Designing a nanobody against the ribonuclease VapC

The target is the ribonuclease VapC from a Thermoleophilaceae bacterium. The site considered here spans helices and neighbouring loops, with a mixture of nonpolar, polar and charged side chains.

Target sequence: MISPDTSVLIAGFVPTHPFHSRAARRLAAVRRDGRLVAHTLAETYAVLTAPGGPYRAGPEAVVDYLEQFLGRPPAALSGSAYADHVRRLSRLALVGGAVYDALIALTATDAGATLVSLDRRAARSYRACGVEAELLN

Starting nanobody: EVQLVESGGGLVQPGGSLRLSCAASGRTISGYDVGWFRQAPGQEREFVALIDSEEGYADYSDSAKGRFTISRDNAKNTVYLQMNSLKPEDTGVYFCAASNDRYWLLKYWGQGTQVTVSS

The predicted pose of the binder on its target:
């Protein structure tokens, strides 16, 4: 079972994205047998609908797109698991925005999903918390 | 804020070579990921090559692999696309585009330079 991060979901939505074709091909598998992390759902919506953004999409179009990948409920941490993971991140010296990347990876792992990504920077954060994501090539 | 100007296009015979330049002004290109795209008449703009800002990682479309090389020269504020073994299907307007967004949402585009490969 695979879980695409925000980089893959955005690439699949934006036809002019350099990695659009790779993302779209992999997202076909996500529709059949995949699961989103709840944070990537929210982040994808926020990025694609951002006022003044370079690729501002209509909110309904973004929701319709994301619905394709919700055959399983999004994976989310319980409140106690969330707190435990944040405590772990402090011991790993993961700080700032990298915390969200790490929580995405840990949530996917807790759900038994393999994380797939197009974001090499995020992959460094995933690796720092012990998660090896598949980078689409 | 960053302005991009392509140059180096032209008419070339099949098998020939061209080197495209994407010159940046207004801001340094060093913090930007840069891609090259092309568009033939009646077609959607398609990805050709990219180079990231951090490690110089480069990637190519299937049609460009082995024939095209992207490079950056931050001191000259310029990104290059070396195009070898050109084919008629490489004909189109070539655009460079830049992003400092982690998700490659391209915000800054050049005006394009025409490449024509004909016998």
């Amino acid at each position: 079972m695979i879980s695409p991060d925000t980089s893959v979901l955005i690439a699949g939505f934006v036809p002019t994205h350099p990695f659009h074709s790779r993302a779209a091909r992999r997202l076909a598998a996500v529709r059949r047998d995949g699961r989103l992390v709840a944070h990537t759902l929210a982040e994808t919506y926020a990025v694609l609908t951002a006022p003044g953004g370079p690729y501002r999409a209509g909110p309904e179009a973004v929701v319709d797109y994301l619905e394709q990948f919700l055959g399983r409920p999004p994976a989310a941490l319980s409140g106690s698991a969330y707190a435990d993971h944040v405590r772990r991140l402090s011991r790993l010296a993961l700080v700032g925005g990298a915390v969200y990347d790490a929580l995405i990876a840990l949530t996917a792992t807790d759900a038994g999903a393999t994380l797939v990504s197009l974001d090499r920077r995020a992959a460094r954060s995933y690796r720092a918390c012990g998660v090896e994501a598949e980078l689409l090539n | 804020e960053v302005q991009l100007v392509e140059s180096g296009g032209g008419l070339v015979q099949p098998g020939g070579s061209l080197r495209l330049s994407c010159a940046a002004s207004g801001r340094t290109i060093s913090g930007y990921d840069v891609g090259w795209f092309r568009q033939a008449p009646g077609q959607e703009r398609e990805f050709v090559a990219l180079i990231d800002s951090e490690e110089g990682y480069a990637d190519y479309s299937d049609s460009a692999k082995g024939r095209f090389t992207i490079s950056r020269d931050n001191a000259k504020n310029t990104v290059y696309l070396q195009m070898n073994s050109l084919k008629p299907e490489d004909t189109g307007v070539y655009f460079c585009a830049a992003s400092n967004d982690r998700y490659w949402l391209l915000k800054y585009w050049g005006q394009g330079t025409q490449v024509t490969v004909s016998s």

All structures and effects on binding are computed rather than measured. Numbering runs sequentially along each chain, not by an antibody scheme. Mutations are always in the nanobody, and the partners a nanobody residue touches are always the target's.

1. What does Y57E + Y103S do to the starting design? In CDR2, Tyr57 rests against the target's Arg120. In CDR3, Tyr103 nestles among the target's Thr6, Ser7, Ile10 and Val47, with a hydrogen bond to Glu43 and a backbone hydrogen bond to His17. The pair is predicted to be strongly deleterious. No reliable pose emerges, but serine is plausibly too small to fill that pocket.

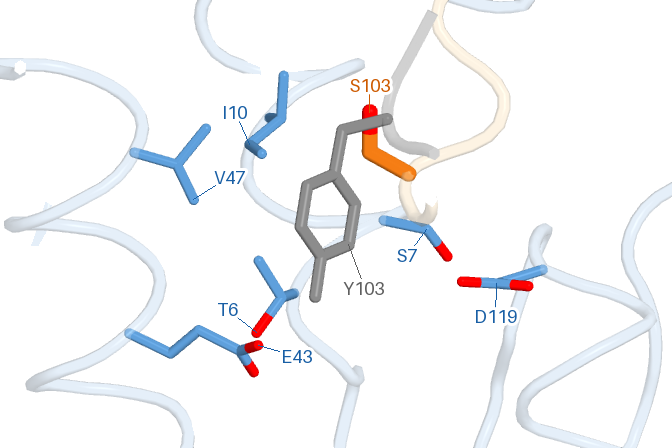
Y103S beside the target's Ile10, Glu43 and Val47, with the old side chain gray, the new one orange and target residues blue. Only one of the repeated predictions is pictured each time, with dashes for its possible hydrogen bonds; the description keeps to bonds found in a majority of the models.

2. How do nonpolar replacements, Y57I + Y103M, fare at the same Arg120 contact and pocket? This variant comes out behind the starting design in the prediction. Its placement is uncertain, though flexible methionine may be a poor substitute for a flat ring.

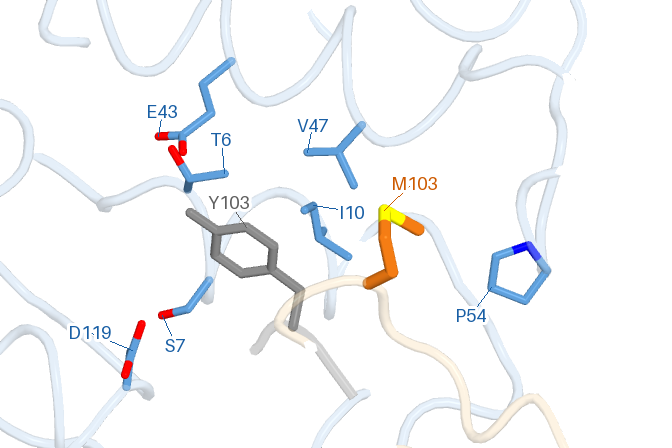
Y103M laid onto the earlier design's pose, near the target's Thr6, Ile10 and Val47.

3. What about D52E + D59Y in CDR2? Asp52 has no lasting contact, while Asp59 touches the target's Phe19 and forms a salt bridge with Arg22. Predicted binding is greatly improved, and this becomes the running best. Tyr59 lies against Phe19, Arg120 and Asn137; the nanobody's Trp104 also reaches Phe19, while its Leu50 leaves Pro18 and Phe19. Glu52 still has no steady partner, so the broad tyrosine ring is the likelier cause, although neither mutation is tested alone.

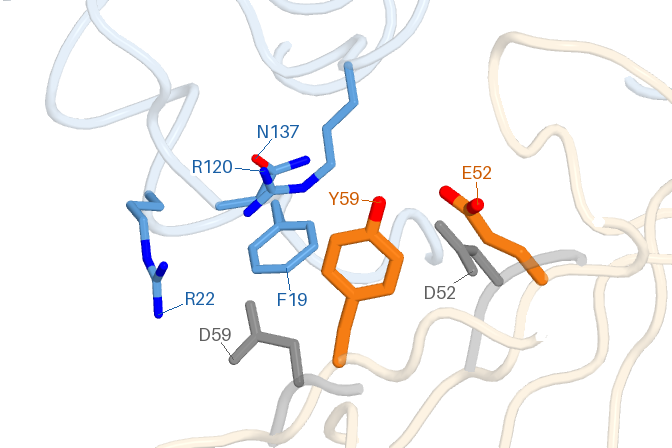
D52E + D59Y with the target's Phe19, Arg22, Arg120 and Asn137.

4. How does CDR3 respond to two acids, Y103E + L106D? Tyr103 occupies its pocket, and Leu106 leans on the target's Pro18. Predicted binding is sharply reduced from the running best, with no dependable pose. Burying charge against nonpolar surfaces is probably costly, and the target's Glu43 may repel the new glutamate.

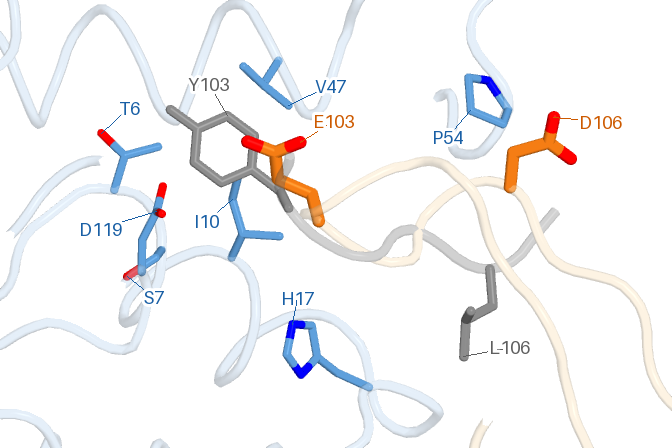
Y103E + L106D with the target's Ile10, His17, Val47 and Pro54.

5. What if the loop stays nonpolar, with Y103I + L105A? Beside the Tyr103 pocket, Leu105 covers the target's Ile10, Val14, Pro54 and Tyr55. The variant comes out far behind in the prediction and cannot be placed with confidence. Both side chains shrink, suggesting that size and shape matter as well as hydrophobicity.

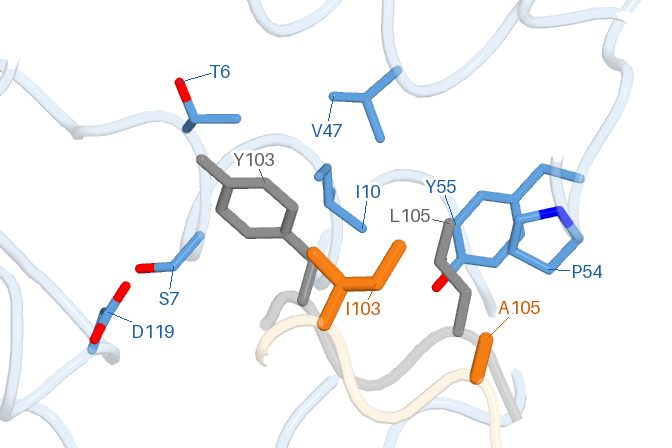
Y103I + L105A with the target's Ile10, Val47, Pro54 and Tyr55.

6. Where does Y59F + R102W lead? Tyr59 touches the target's Phe19, Arg120 and Asn137, and Arg102 in CDR3 forms salt bridges with the target's Asp101 and Asp119. The change is predicted to be highly deleterious. Phe59 keeps Phe19 and Asn137 but loses Arg120, and Trp102 rests on Arg121 without either bridge. Lost charge pairing is a likely cause, though the missing hydroxyl may contribute.

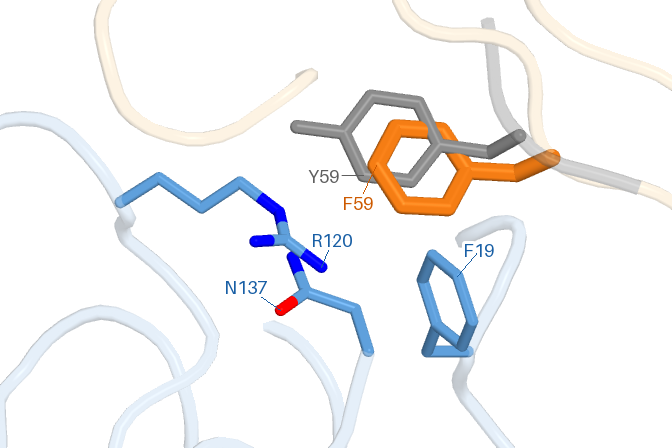
Y59F with the target's Phe19, Arg120 and Asn137.

7. What follows from Y59N + L105G, replacing the ring on the target's Phe19, Arg120 and Asn137 and the leucine on its patch around Val14? Predicted binding is much reduced. Asn59 retains only Phe19, and the nanobody's Lys107 leaves Pro54. Gly105 and Tyr103 gain backbone hydrogen bonds to the target's Tyr55, which apparently cannot repay the lost packing.

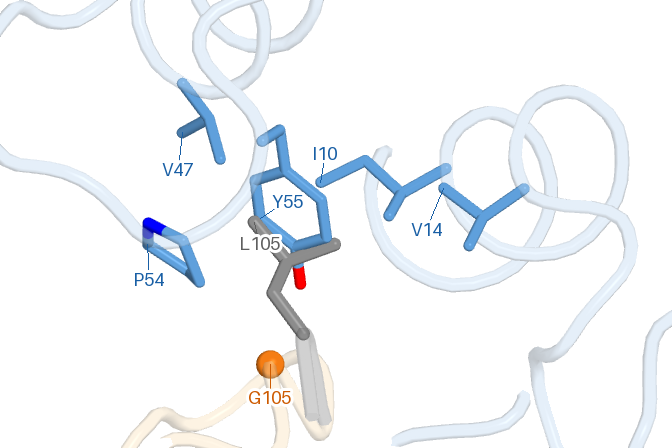
L105G with the target's Ile10, Val14, Pro54 and Tyr55.

8. How does Y103F + L106I compare? Tyr103 hydrogen-bonds to the target's Glu43 from its pocket, and Leu106 contacts Pro18. The pair is predicted to be beneficial and joins the running best. Phe103 loses the Glu43 bond but keeps the pocket contacts and the backbone bond to His17, while Ile106 only grazes Thr16 and Pro54. The nanobody's Phe37 now meets Thr16, its Phe47 meets Phe19, and its Asp62 pairs with Arg22. The hydroxyl thus seems dispensable, though the gain could come from either mutation.

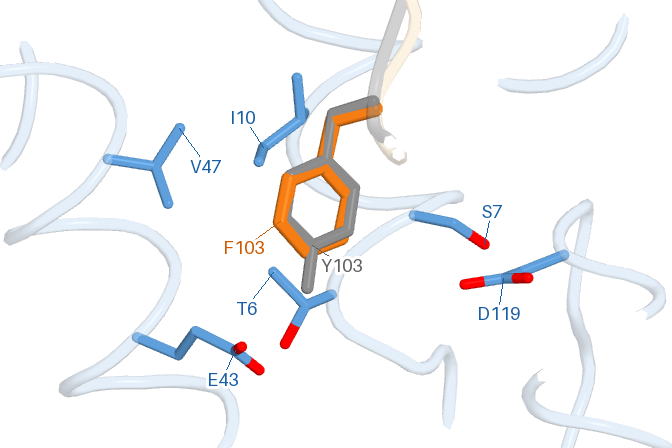
Y103F with the target's Thr6, Ser7, Ile10, Glu43 and Val47.

9. What happens with Y57V + R102F? Tyr57 lies against the target's Arg120, while Arg102 bridges the target's two aspartates but also presses against its like-charged Arg121. In the prediction, the variant comes out far behind the running best, without a trustworthy pose. Any relief from repulsion is probably outweighed by losing the salt bridges.

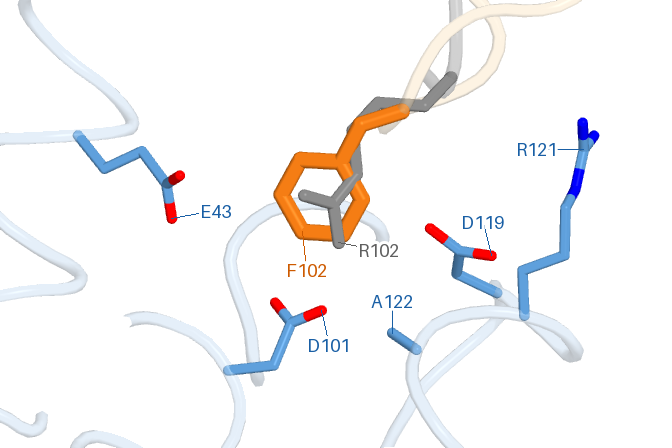
R102F with the target's Glu43, Asp101, Asp119 and Arg121.

10. And Y57T + Y59D, which restores the original aspartate at 59? Both tyrosines touch the target's Arg120, and Tyr59 also covers Phe19 and Asn137. Predicted binding is greatly reduced. The pose shifts, Thr57 has no steady partner, and Asp59 forms a salt bridge with Arg120. Other bridges form and one breaks, while the nanobody's Phe37 leaves Thr16 and its Phe47 leaves Pro18. New charge pairs seemingly fail to replace aromatic packing.

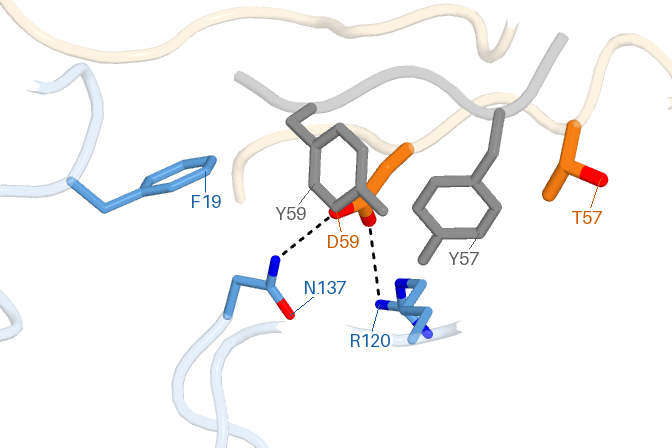
Y57T + Y59D with the target's Phe19, Arg120 and Asn137.

11. What comes of Y57I + W104K? Tyr57 contacts the target's Arg120, and Trp104 in CDR3 spreads over His17, Pro18 and Phe19. The variant comes out ahead in the prediction and becomes the running best. Ile57 merely brushes Arg120, and Lys104 keeps only Phe19. Some other contacts go, but the nanobody's Leu50 gains Pro18, its Asp101 gains Pro54, and its Arg102 adds a bridge to Glu43. Less bulk may let neighbours settle, though the mutated residues' own contacts do not explain the gain.

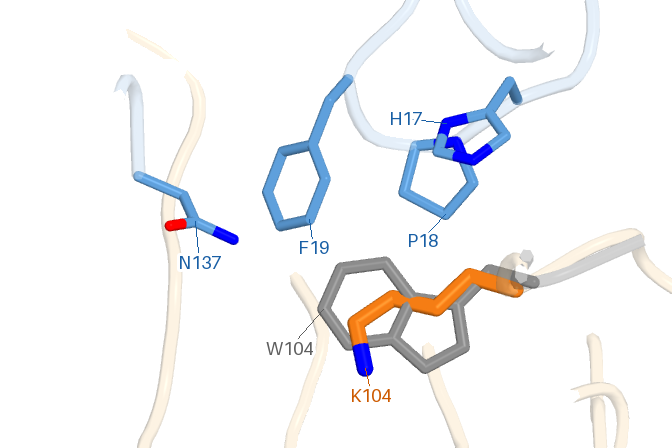
W104K with the target's His17, Pro18 and Phe19.

12. Which way does R102I + L105Y go? Arg102 now pairs with the target's Glu43, Asp101 and Asp119, and Leu105 still covers its nonpolar patch. These mutations are predicted to be severely deleterious. The nanobody adopts a different pose, with Ile102 skimming Pro54 and Tyr105 holding no stable contact. Isoleucine cannot pair with acids, and tyrosine may fit the leucine's space poorly.

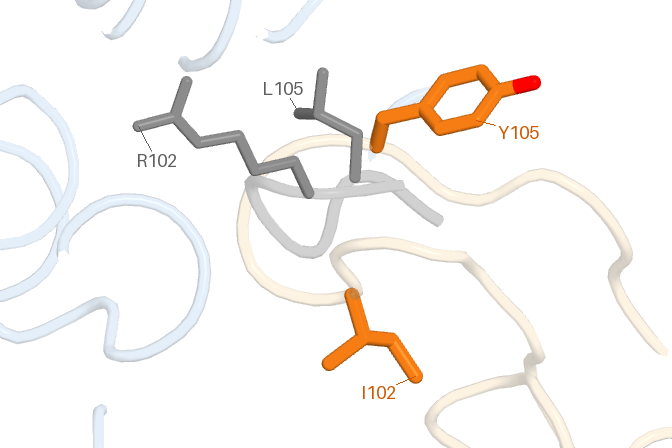
R102I + L105Y, with the old binder laid onto the new pose and no target residue close enough to draw.

13. What is the effect of Y59W + R102H? Tyr59 touches the target's Phe19 and Asn137 and hydrogen-bonds to Arg120, while Arg102 holds the acidic cluster. Predicted binding is steeply reduced, and the pose is unresolved. Histidine, shorter and mostly uncharged, probably cannot stand in for arginine, and tryptophan may crowd its site.

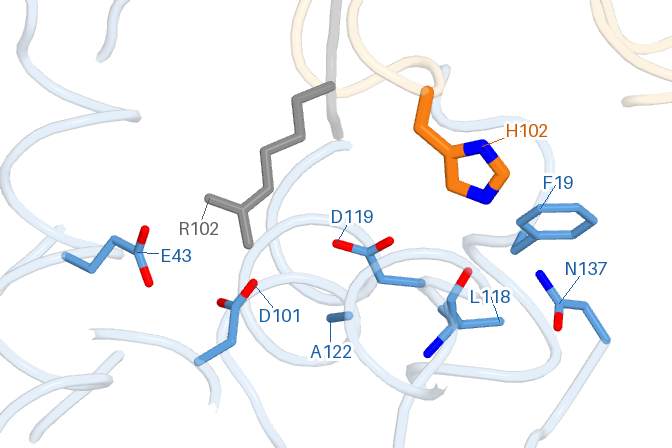
R102H laid onto the earlier design's pose, near the target's Glu43, Asp101 and Asp119.

14. How about Y59L + L105S? Tyr59 spans the target's Phe19, Arg120 and Asn137, and Leu105 its Ile10, Val14, Pro54 and Tyr55. This pair comes out far behind in the prediction. In a different pose, Leu59 meets the target's Tyr55 and Ser105 has no lasting contact, suggesting that the original residues help orient the nanobody.

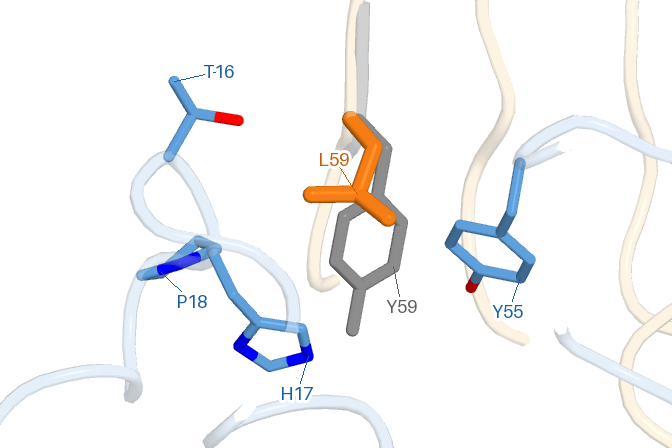
Y59L, with the old binder laid onto the new pose, near the target's Thr16, His17, Pro18 and Tyr55.

15. What does Y59I + D101V bring? Tyr59 has those same partners, and the nanobody's own Asp101, in CDR3, sits against the target's Pro54. The variant is predicted to be strongly deleterious. Ile59 keeps only Phe19, and Val101 has no steady partner. The nanobody's Phe37 and Leu50 leave Pro18, while its Lys104 moves from Phe19 to His17 and Pro18. Isoleucine probably lacks the ring's reach, though either mutation could be responsible.

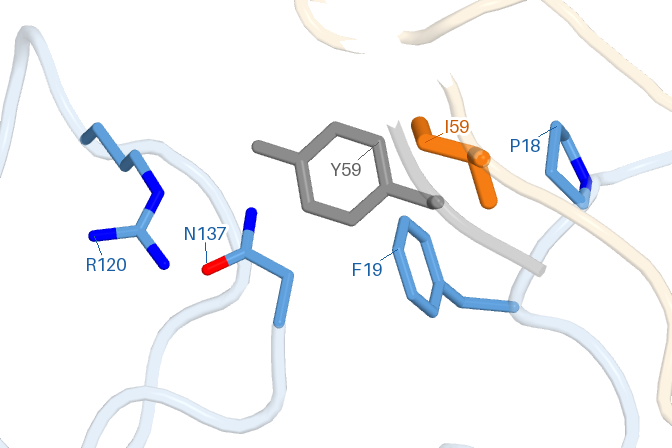
Y59I with the target's Pro18, Phe19, Arg120 and Asn137.

The best design overall is variant 11, carrying D52E + Y57I + D59Y + Y103F + W104K + L106I. Its interface is confidently modelled, and predicted binding is greatly improved over the start.

Final nanobody: EVQLVESGGGLVQPGGSLRLSCAASGRTISGYDVGWFRQAPGQEREFVALIESEEGIAYYSDSAKGRFTISRDNAKNTVYLQMNSLKPEDTGVYFCAASNDRFKLIKYWGQGTQVTVSS

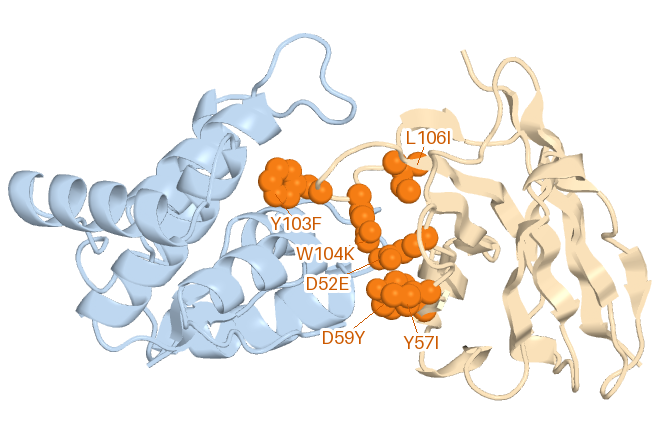
The final complex, with the target pale blue, the nanobody pale orange and side chains that differ from the start as orange spheres.

What, then, does this target want? The predictions favor an aromatic ring at nanobody position 103, where phenylalanine suffices, for the target's Thr6, Ser7, Ile10 and Val47. They favor arginine at 102 for its Glu43, Asp101 and Asp119, leucine at 105 for its Ile10, Val14, Pro54 and Tyr55, and tyrosine at 59 for its Phe19, Arg120 and Asn137. The nanobody's framework Phe37 and Phe47 add packing around the target's Pro18, while positions 57 and 104 can do without large rings.

Because mutations come in pairs, these preferences are inferences. Still, the predictions consistently disfavor variants that remove the charge at 102, the ring at 103, the leucine at 105 or the tyrosine at 59, even when new hydrogen bonds or salt bridges appear in exchange.